The target was CRISPR type III-B/RAMP module-associated protein Cmr5.

Target sequence: MEILDMKCAEYGNKIVEEIGNASEKNKIESMITKALGVLQEDGVYAFALYTKSKSGDGGVEKITARVVHDKACKLLKDDKIELLPGSCNSFLDDLRSHLANDVDKLFLAKELLERTLVYARYHAKALNSVSHSGGV

Starting minibinder sequence: MTKKERQAHIEEIFNDFQNYADENFPNNKVMQKFLKDHRDALDKEGDIDKFSDFVDELFEVLKEEKKKQ

In silico complex, binder last:
Amino acid sequence: MEILDMKCAEYGNKIVEEIGNASEKNKIESMITKALGVLQEDGVYAFALYTKSKSGDGGVEKITARVVHDKACKLLKDDKIELLPGSCNSFLDDLRSHLANDVDKLFLAKELLERTLVYARYHAKALNSVSHSGGV
Amino acid sequence: MTKKERQAHIEEIFNDFQNYADENFPNNKVMQKFLKDHRDALDKEGDIDKFSDFVDELFEVLKEEKKKQ
Repeated sequence: MEILDMKCAEYGNKIVEEIGNASEKNKIESMITKALGVLQEDGVYAFALYTKSKSGDGGVEKITARVVHDKACKLLKDDKIELLPGSCNSFLDDLRSHLANDVDKLFLAKELLERTLVYARYHAKALNSVSHSGGV
Repeated sequence: MTKKERQAHIEEIFNDFQNYADENFPNNKVMQKFLKDHRDALDKEGDIDKFSDFVDELFEVLKEEKKKQ
């Protein structure tokens, strides 16, 4: 599972890297936390529906939801993960078509997405953090 | 997005929520009423910001109804 955890960390970083808005990092953290809560309580499809429904372009919260939704889909399509096919279909359609009747794959997808969101939240907390070793 | 395109997008998402609720909370009157009331309120002039608040409220209601199961 080391390669899978490394991919979760990679995509967690990519989420925050794409958003990149350190001045509003609390809104980034809040959206990730809400999305993680839906994932944990209600599962992968509900999580995908929640993040799609919160997606937009008019502010950091909506942008965060869009990036989380898109990167979650790409994680599951990653060539080292392959829980979804590399199709151009929407995340919701792919989940219904390929995971809805596969309990083992759904369980793994949930675990990987949870780890990814935990990593993303850590990266969001680290925004504006500047390490000074040794000082001048 | 045009007004019609935004309304169609919101309708699509409401249908997705309705299907999710029917599958996971079958015959739940609280969920049926909640979805109906908010669909009726948003059919007129859907605002994406108001729709975002509805989504948060919906998932809080889902959480509470799940505890009753």

All structures and changes in binding described here were computed, not measured.

## Mutant 1: F59K/K66M

F59K/K66M scored below the starting design, which remained the parent sequence. Both positions lay in binder helix 3, where F59 had packed against target V38, A46 and Y50, and K66 had hydrogen-bonded to the backbone of target E41. The mutant could not be placed reliably on the target. A charged lysine probably suited that largely nonpolar patch poorly, though methionine also could not supply the hydrogen bond.

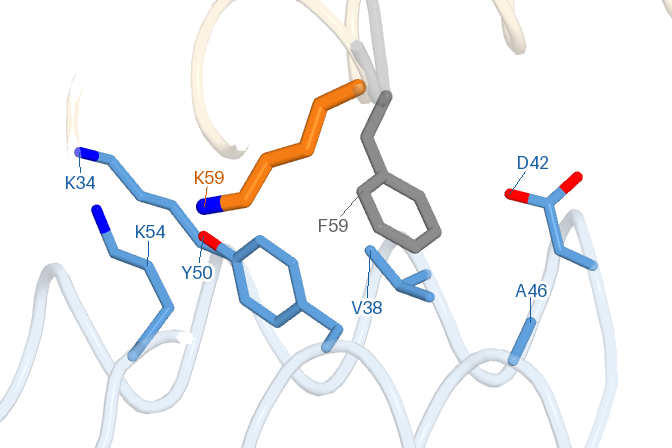
F59K laid onto the parent pose near target V38, A46 and Y50, with the old side chain gray, the new one orange and target residues blue. Throughout, dashed lines are the polar contacts of just the one model drawn; the text goes by what most predictions agree on, which may be fewer bonds.

## Mutant 2: D56Q/K66H

With D56Q/K66H, also in helix 3, the modelled interaction got weaker. Binder D56 had formed salt bridges with target K34 and K54 and a hydrogen bond with target Y50. No dependable pose emerged for the mutant. Glutamine can hydrogen-bond but has no charge to pair with the lysines, and the shorter histidine may not have reached target E41.

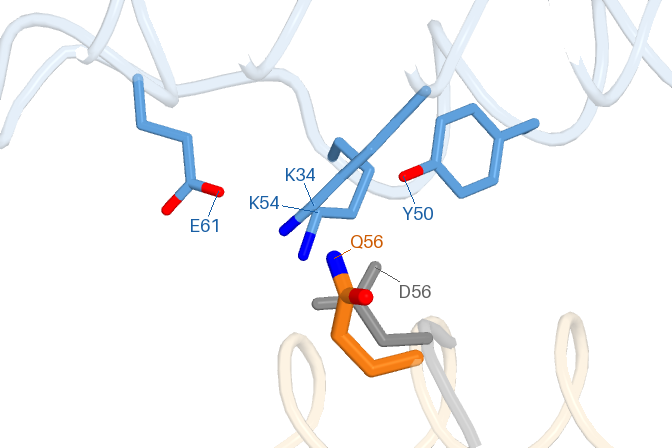
D56Q laid onto the parent pose, with target K34, Y50, K54 and E61.

## Mutant 3: F59V/K66N

F59V/K66N was inferior to the parent sequence by the score, and its binding mode was uncertain. Valine kept binder position 59 nonpolar but offered much less surface to target V38, A46 and Y50. Asparagine likewise shortened the side chain that had reached target E41, so lost reach at either site could have been responsible.

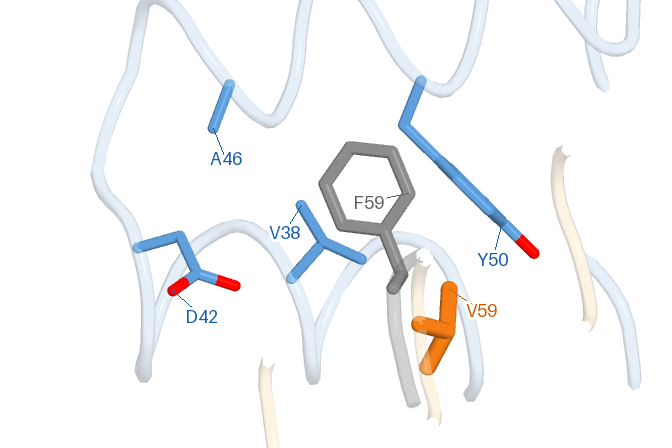
F59V laid onto the parent pose, with target V38, D42, A46 and Y50.

## Mutant 4: I13L/F59M

The pair I13L/F59M was predicted to be damaging. Binder I13, in helix 1, had rested against target S53, while F59 had covered the patch around target Y50. Both replacements were hydrophobic, yet the model found no convincing placement. This suggested that side-chain shape mattered at one or both positions.

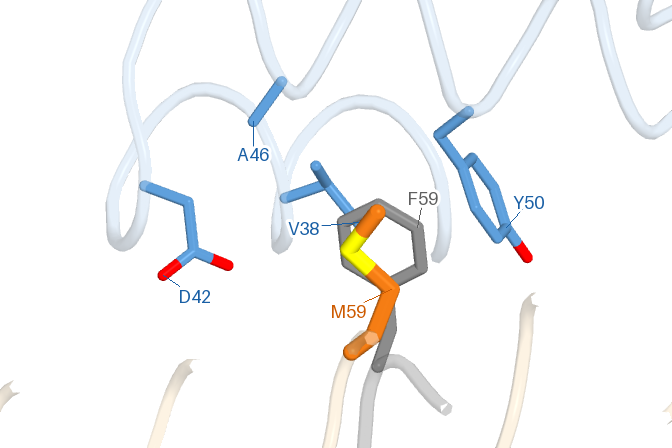
F59M shown with target V38, D42, A46 and Y50.

## Mutant 5: D16N/V55L

D16N/V55L scored below the parent sequence. In helix 1, D16 had only grazed target L49 and L92, whereas V55 in helix 3 had nestled against target Y50, S53 and K54. The new contacts could not be established. Leucine may have been too long for the space that valine filled, although the lost charge at position 16 was not tested separately.

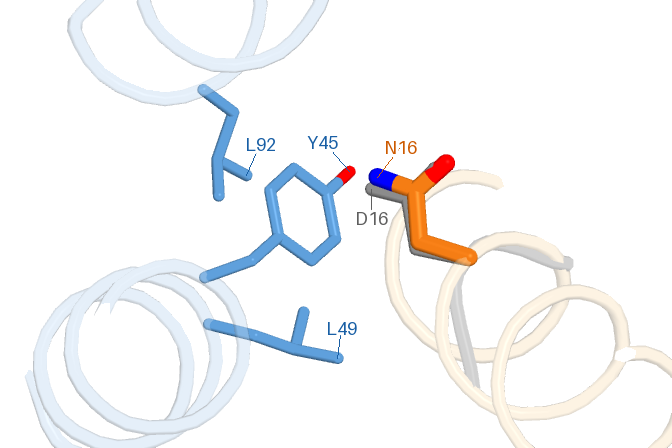
D16N laid onto the parent pose, with target Y45, L49 and L92.

## Mutant 6: D16A/V55M

The modelled interaction weakened with D16A/V55M, which gave no reliable complex. Alanine trimmed a binder side chain that made little contact, while methionine put a long, flexible one where V55 had met target Y50, S53 and K54. As with leucine, crowding at position 55 was plausible, but both mutants had also removed binder D16.

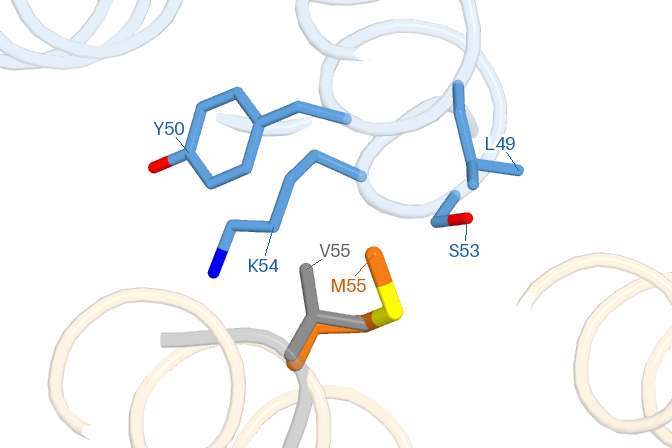
V55M laid onto the parent pose, with target L49, Y50, S53 and K54.

## Mutant 7: F17Y/D49W

By the score, F17Y/D49W was inferior to the parent sequence. Binder F17, in helix 1, had lain against target L49 and S53, and binder D49, in helix 3, had no consistent partner. The added hydroxyl or the bulky tryptophan may have been hard to accommodate, but without a trustworthy pose the contacts could not settle the cause.

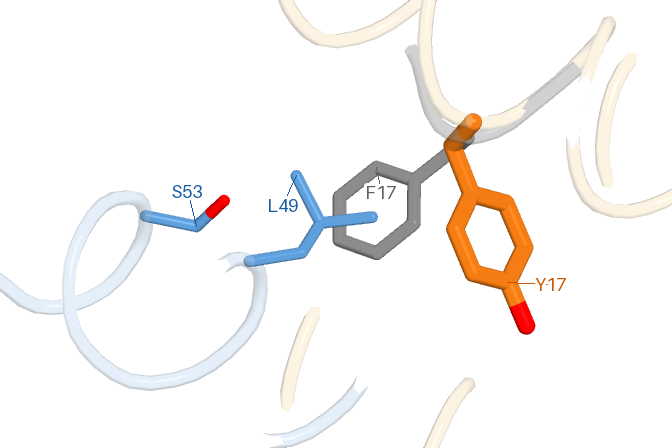
F17Y laid onto the parent pose, with target L49 and S53.

## Mutant 8: D49L/D56E

D49L/D56E, both in helix 3, was predicted to be damaging and left the binder's position unresolved. Glutamate preserved the charge that D56 had presented to target K34 and K54, but its extra methylene may have misaligned the salt bridges. Removing an acid at binder position 49 could also have counted against it on this lysine-rich surface.

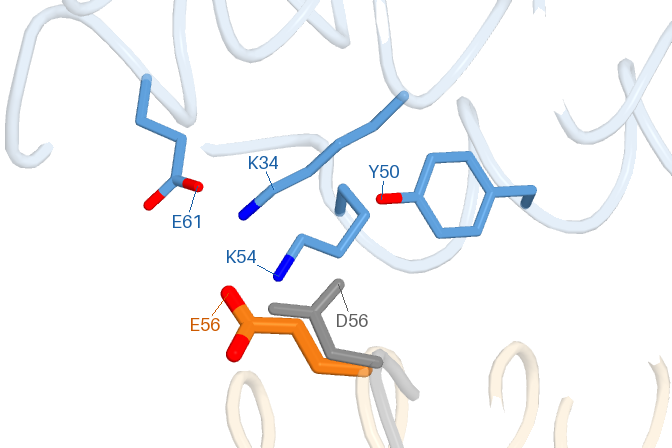
D56E laid onto the parent pose, with target K34, Y50, K54 and E61.

## Mutant 9: D16V/F51L

D16V/F51L scored below the parent sequence, which was still the starting design. Binder D16 had only brushed target L49 and L92, and F51 in helix 3 had scarcely reached target S53. The mutant had no well-defined pose, and such light contacts did not explain the result.

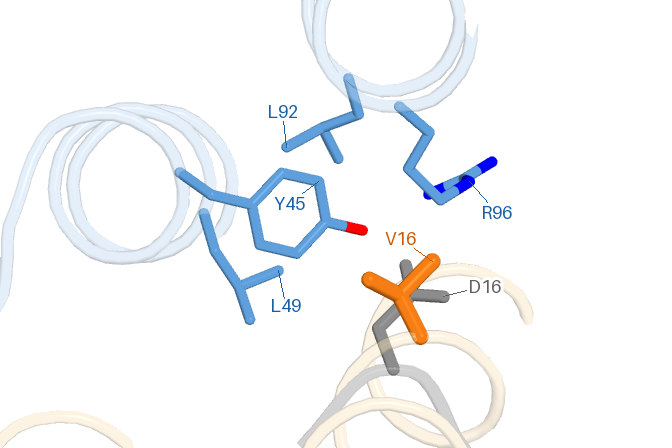
D16V shown with target Y45, L49, L92 and R96.

## Mutant 10: H9F/F17N

With H9F/F17N, both in helix 1, the modelled interaction got much stronger, and this mutant became the parent sequence. Binder H9 had hardly met target K52, whereas F9 packed against it. N17 kept the contact that F17 had made with target L49 and replaced packing on target S53 with a hydrogen bond. Binder F59 also gained contact with target L49.

A small amide was plausibly a better partner for the serine hydroxyl than a phenyl ring, while phenylalanine can lie along the nonpolar stem of a lysine. The mutations arrived together, so neither could be given sole credit.

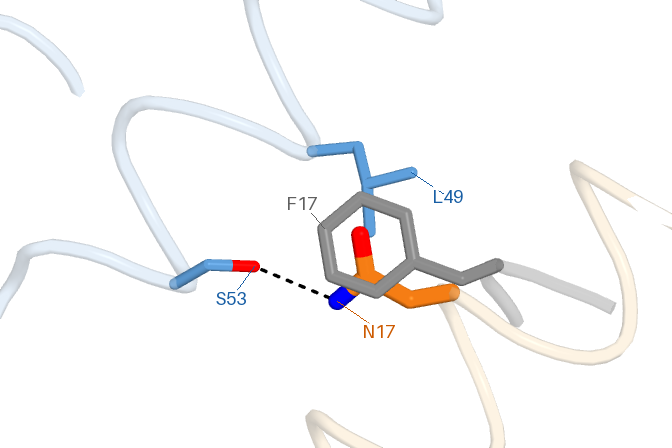
F17N shown with target L49 and S53.

## Mutant 11: I13Q/N17L

I13Q/N17L scored far below the new parent sequence and was not kept. In that parent, binder I13 had packed against target K52 and S53, and N17 had hydrogen-bonded to the same serine. The mutant could not be positioned with confidence. Leucine resembles asparagine in size but its side chain cannot make that bond, a likely cost that could not be separated from the effect of I13Q.

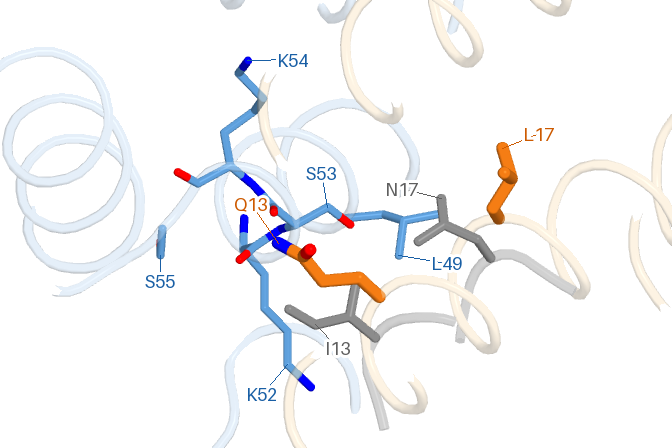
I13Q/N17L laid onto the parent pose, with target L49, K52, S53, K54 and S55.

## Mutant 12: N17T/V55M

N17T/V55M was predicted to be severely damaging, and no clear binding mode remained. Threonine is polar, but it may have been too short to reproduce the bond from binder N17 to target S53. Methionine again replaced the compact V55 beside target Y50, S53 and K54, so either helix could have lost its fit.

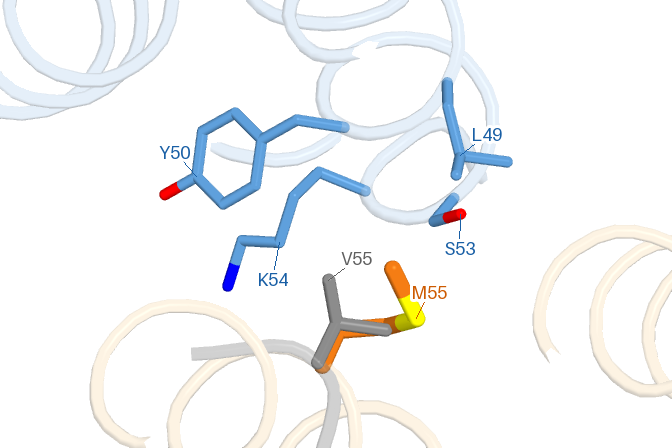
V55M laid onto the parent pose, with target L49, Y50, S53 and K54.

## Mutant 13: I13Q/N19R

The helix 1 pair I13Q/N19R was far inferior by the score. Glutamine replaced the nonpolar I13 against target K52 and S53, and arginine replaced N19, which had made no lasting target contact. There was no credible pose to inspect. Extra positive charge might have been unfavorable near a lysine-rich site, but the old contacts did not identify the cause.

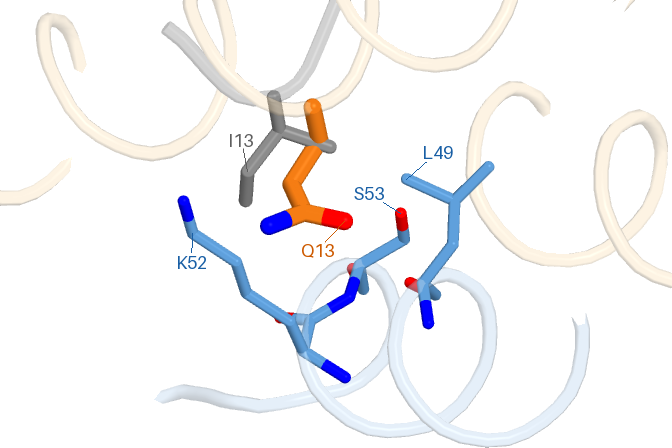
I13Q laid onto the parent pose, with target L49, K52 and S53.

## Mutant 14: I13Q/D16E

The helix 1 pair I13Q/D16E scored far above the parent sequence and was carried forward along with H9F/F17N. Binder Q13 retained the packing against target K52 and S53 and added a hydrogen bond to that serine, which binder F51 now also packed against. In the parent, D16 had formed a salt bridge with target K52 and leaned on target L92, whereas E16 only skimmed target L49 and L92. The salt bridge from binder E12 to target K52 was lost as well.

The better fit around target S53 may have outweighed the lost salt bridges. However, I13Q had also appeared in two much poorer mutants, so any benefit seemed to depend on the accompanying mutation, and a contribution from D16E could not be excluded.

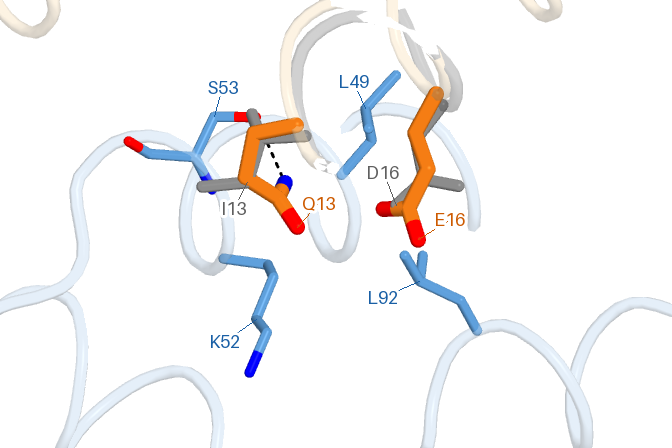
I13Q/D16E shown with target L49, K52, S53 and L92.

## Mutant 15: E11K/N17L

E11K/N17L made the modelled interaction much weaker than that of the updated parent sequence. Binder E11, in helix 1, had no regular contact with the target, while N17 had touched target L49 and hydrogen-bonded to target S53. The mutant's placement was uncertain. Loss of that bond was the simpler explanation, though the charge reversal may have added to it.

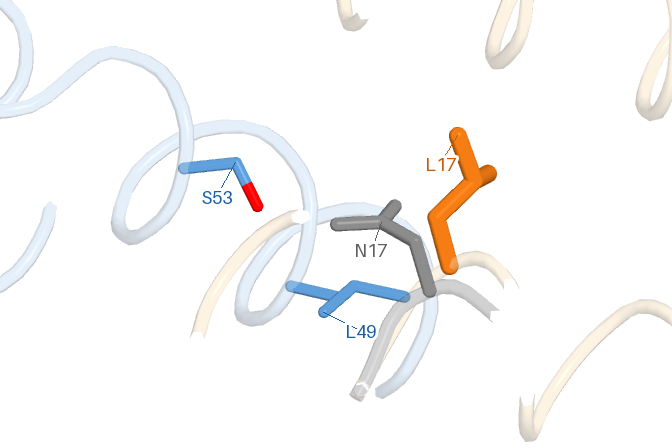
N17L laid onto the parent pose, with target L49 and S53.

## Mutant 16: N17L/N19R

N17L/N19R scored far below the parent sequence, which was retained. Binder N19 again had no stable partner, and the mutant gave no reliable structure of the complex. N17L had now accompanied a large drop with three different partner mutations, which supported a role for the hydrogen bond to target S53. N19R remained suspect too, having appeared only in much poorer mutants.

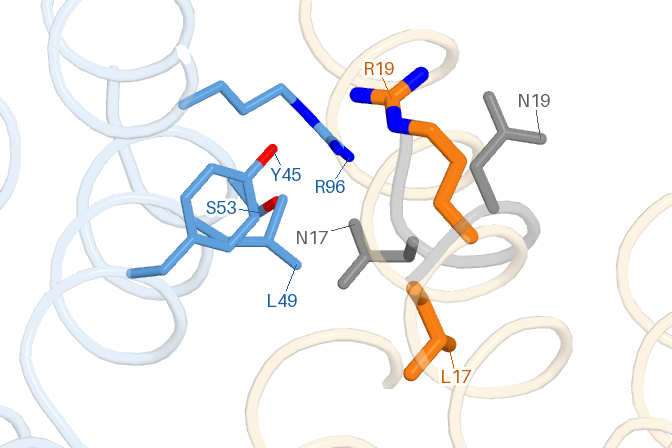
N17L/N19R laid onto the parent pose, with target Y45, L49, S53 and R96.

## Final design and target preferences

The best design by prediction was mutant 14, which carried H9F/I13Q/D16E/F17N and scored far above the start.

Final sequence: MTKKERQAFIEEQFNENQNYADENFPNNKVMQKFLKDHRDALDKEGDIDKFSDFVDELFEVLKEEKKKQ

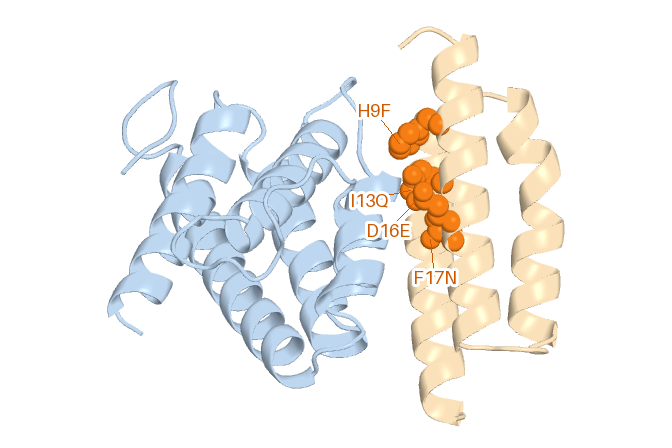
The whole final complex, with the target pale blue, the binder pale orange and side chains that differ from the start as orange spheres.

In binder helix 1, the predictions favored amides at positions 13 and 17, both hydrogen-bonded to target S53 in the confidently modelled final complex. They came paired with E16 and F9, respectively, and were never tested alone. The aromatic binder Y20 covered target Y45 and L49.

In helix 3, the predictions favored keeping a compact V55 against target Y50, S53 and K54, a short acidic D56 paired with target K34 and K54, and an aromatic F59 over target V38, A46, L49 and Y50. The long, basic binder K66 reached the target E41 backbone and D42. Binder I48 and D49 engaged target K62, binder F51 packed against target S53, and binder S52 hydrogen-bonded to target K54.

Although all the evidence came from paired mutations, the predictions argued against leucine, threonine or an aromatic ring at binder position 17, longer side chains at 55, a neutral or longer residue at 56, replacing F59 or K66, and adding positive charge at 11 or 19.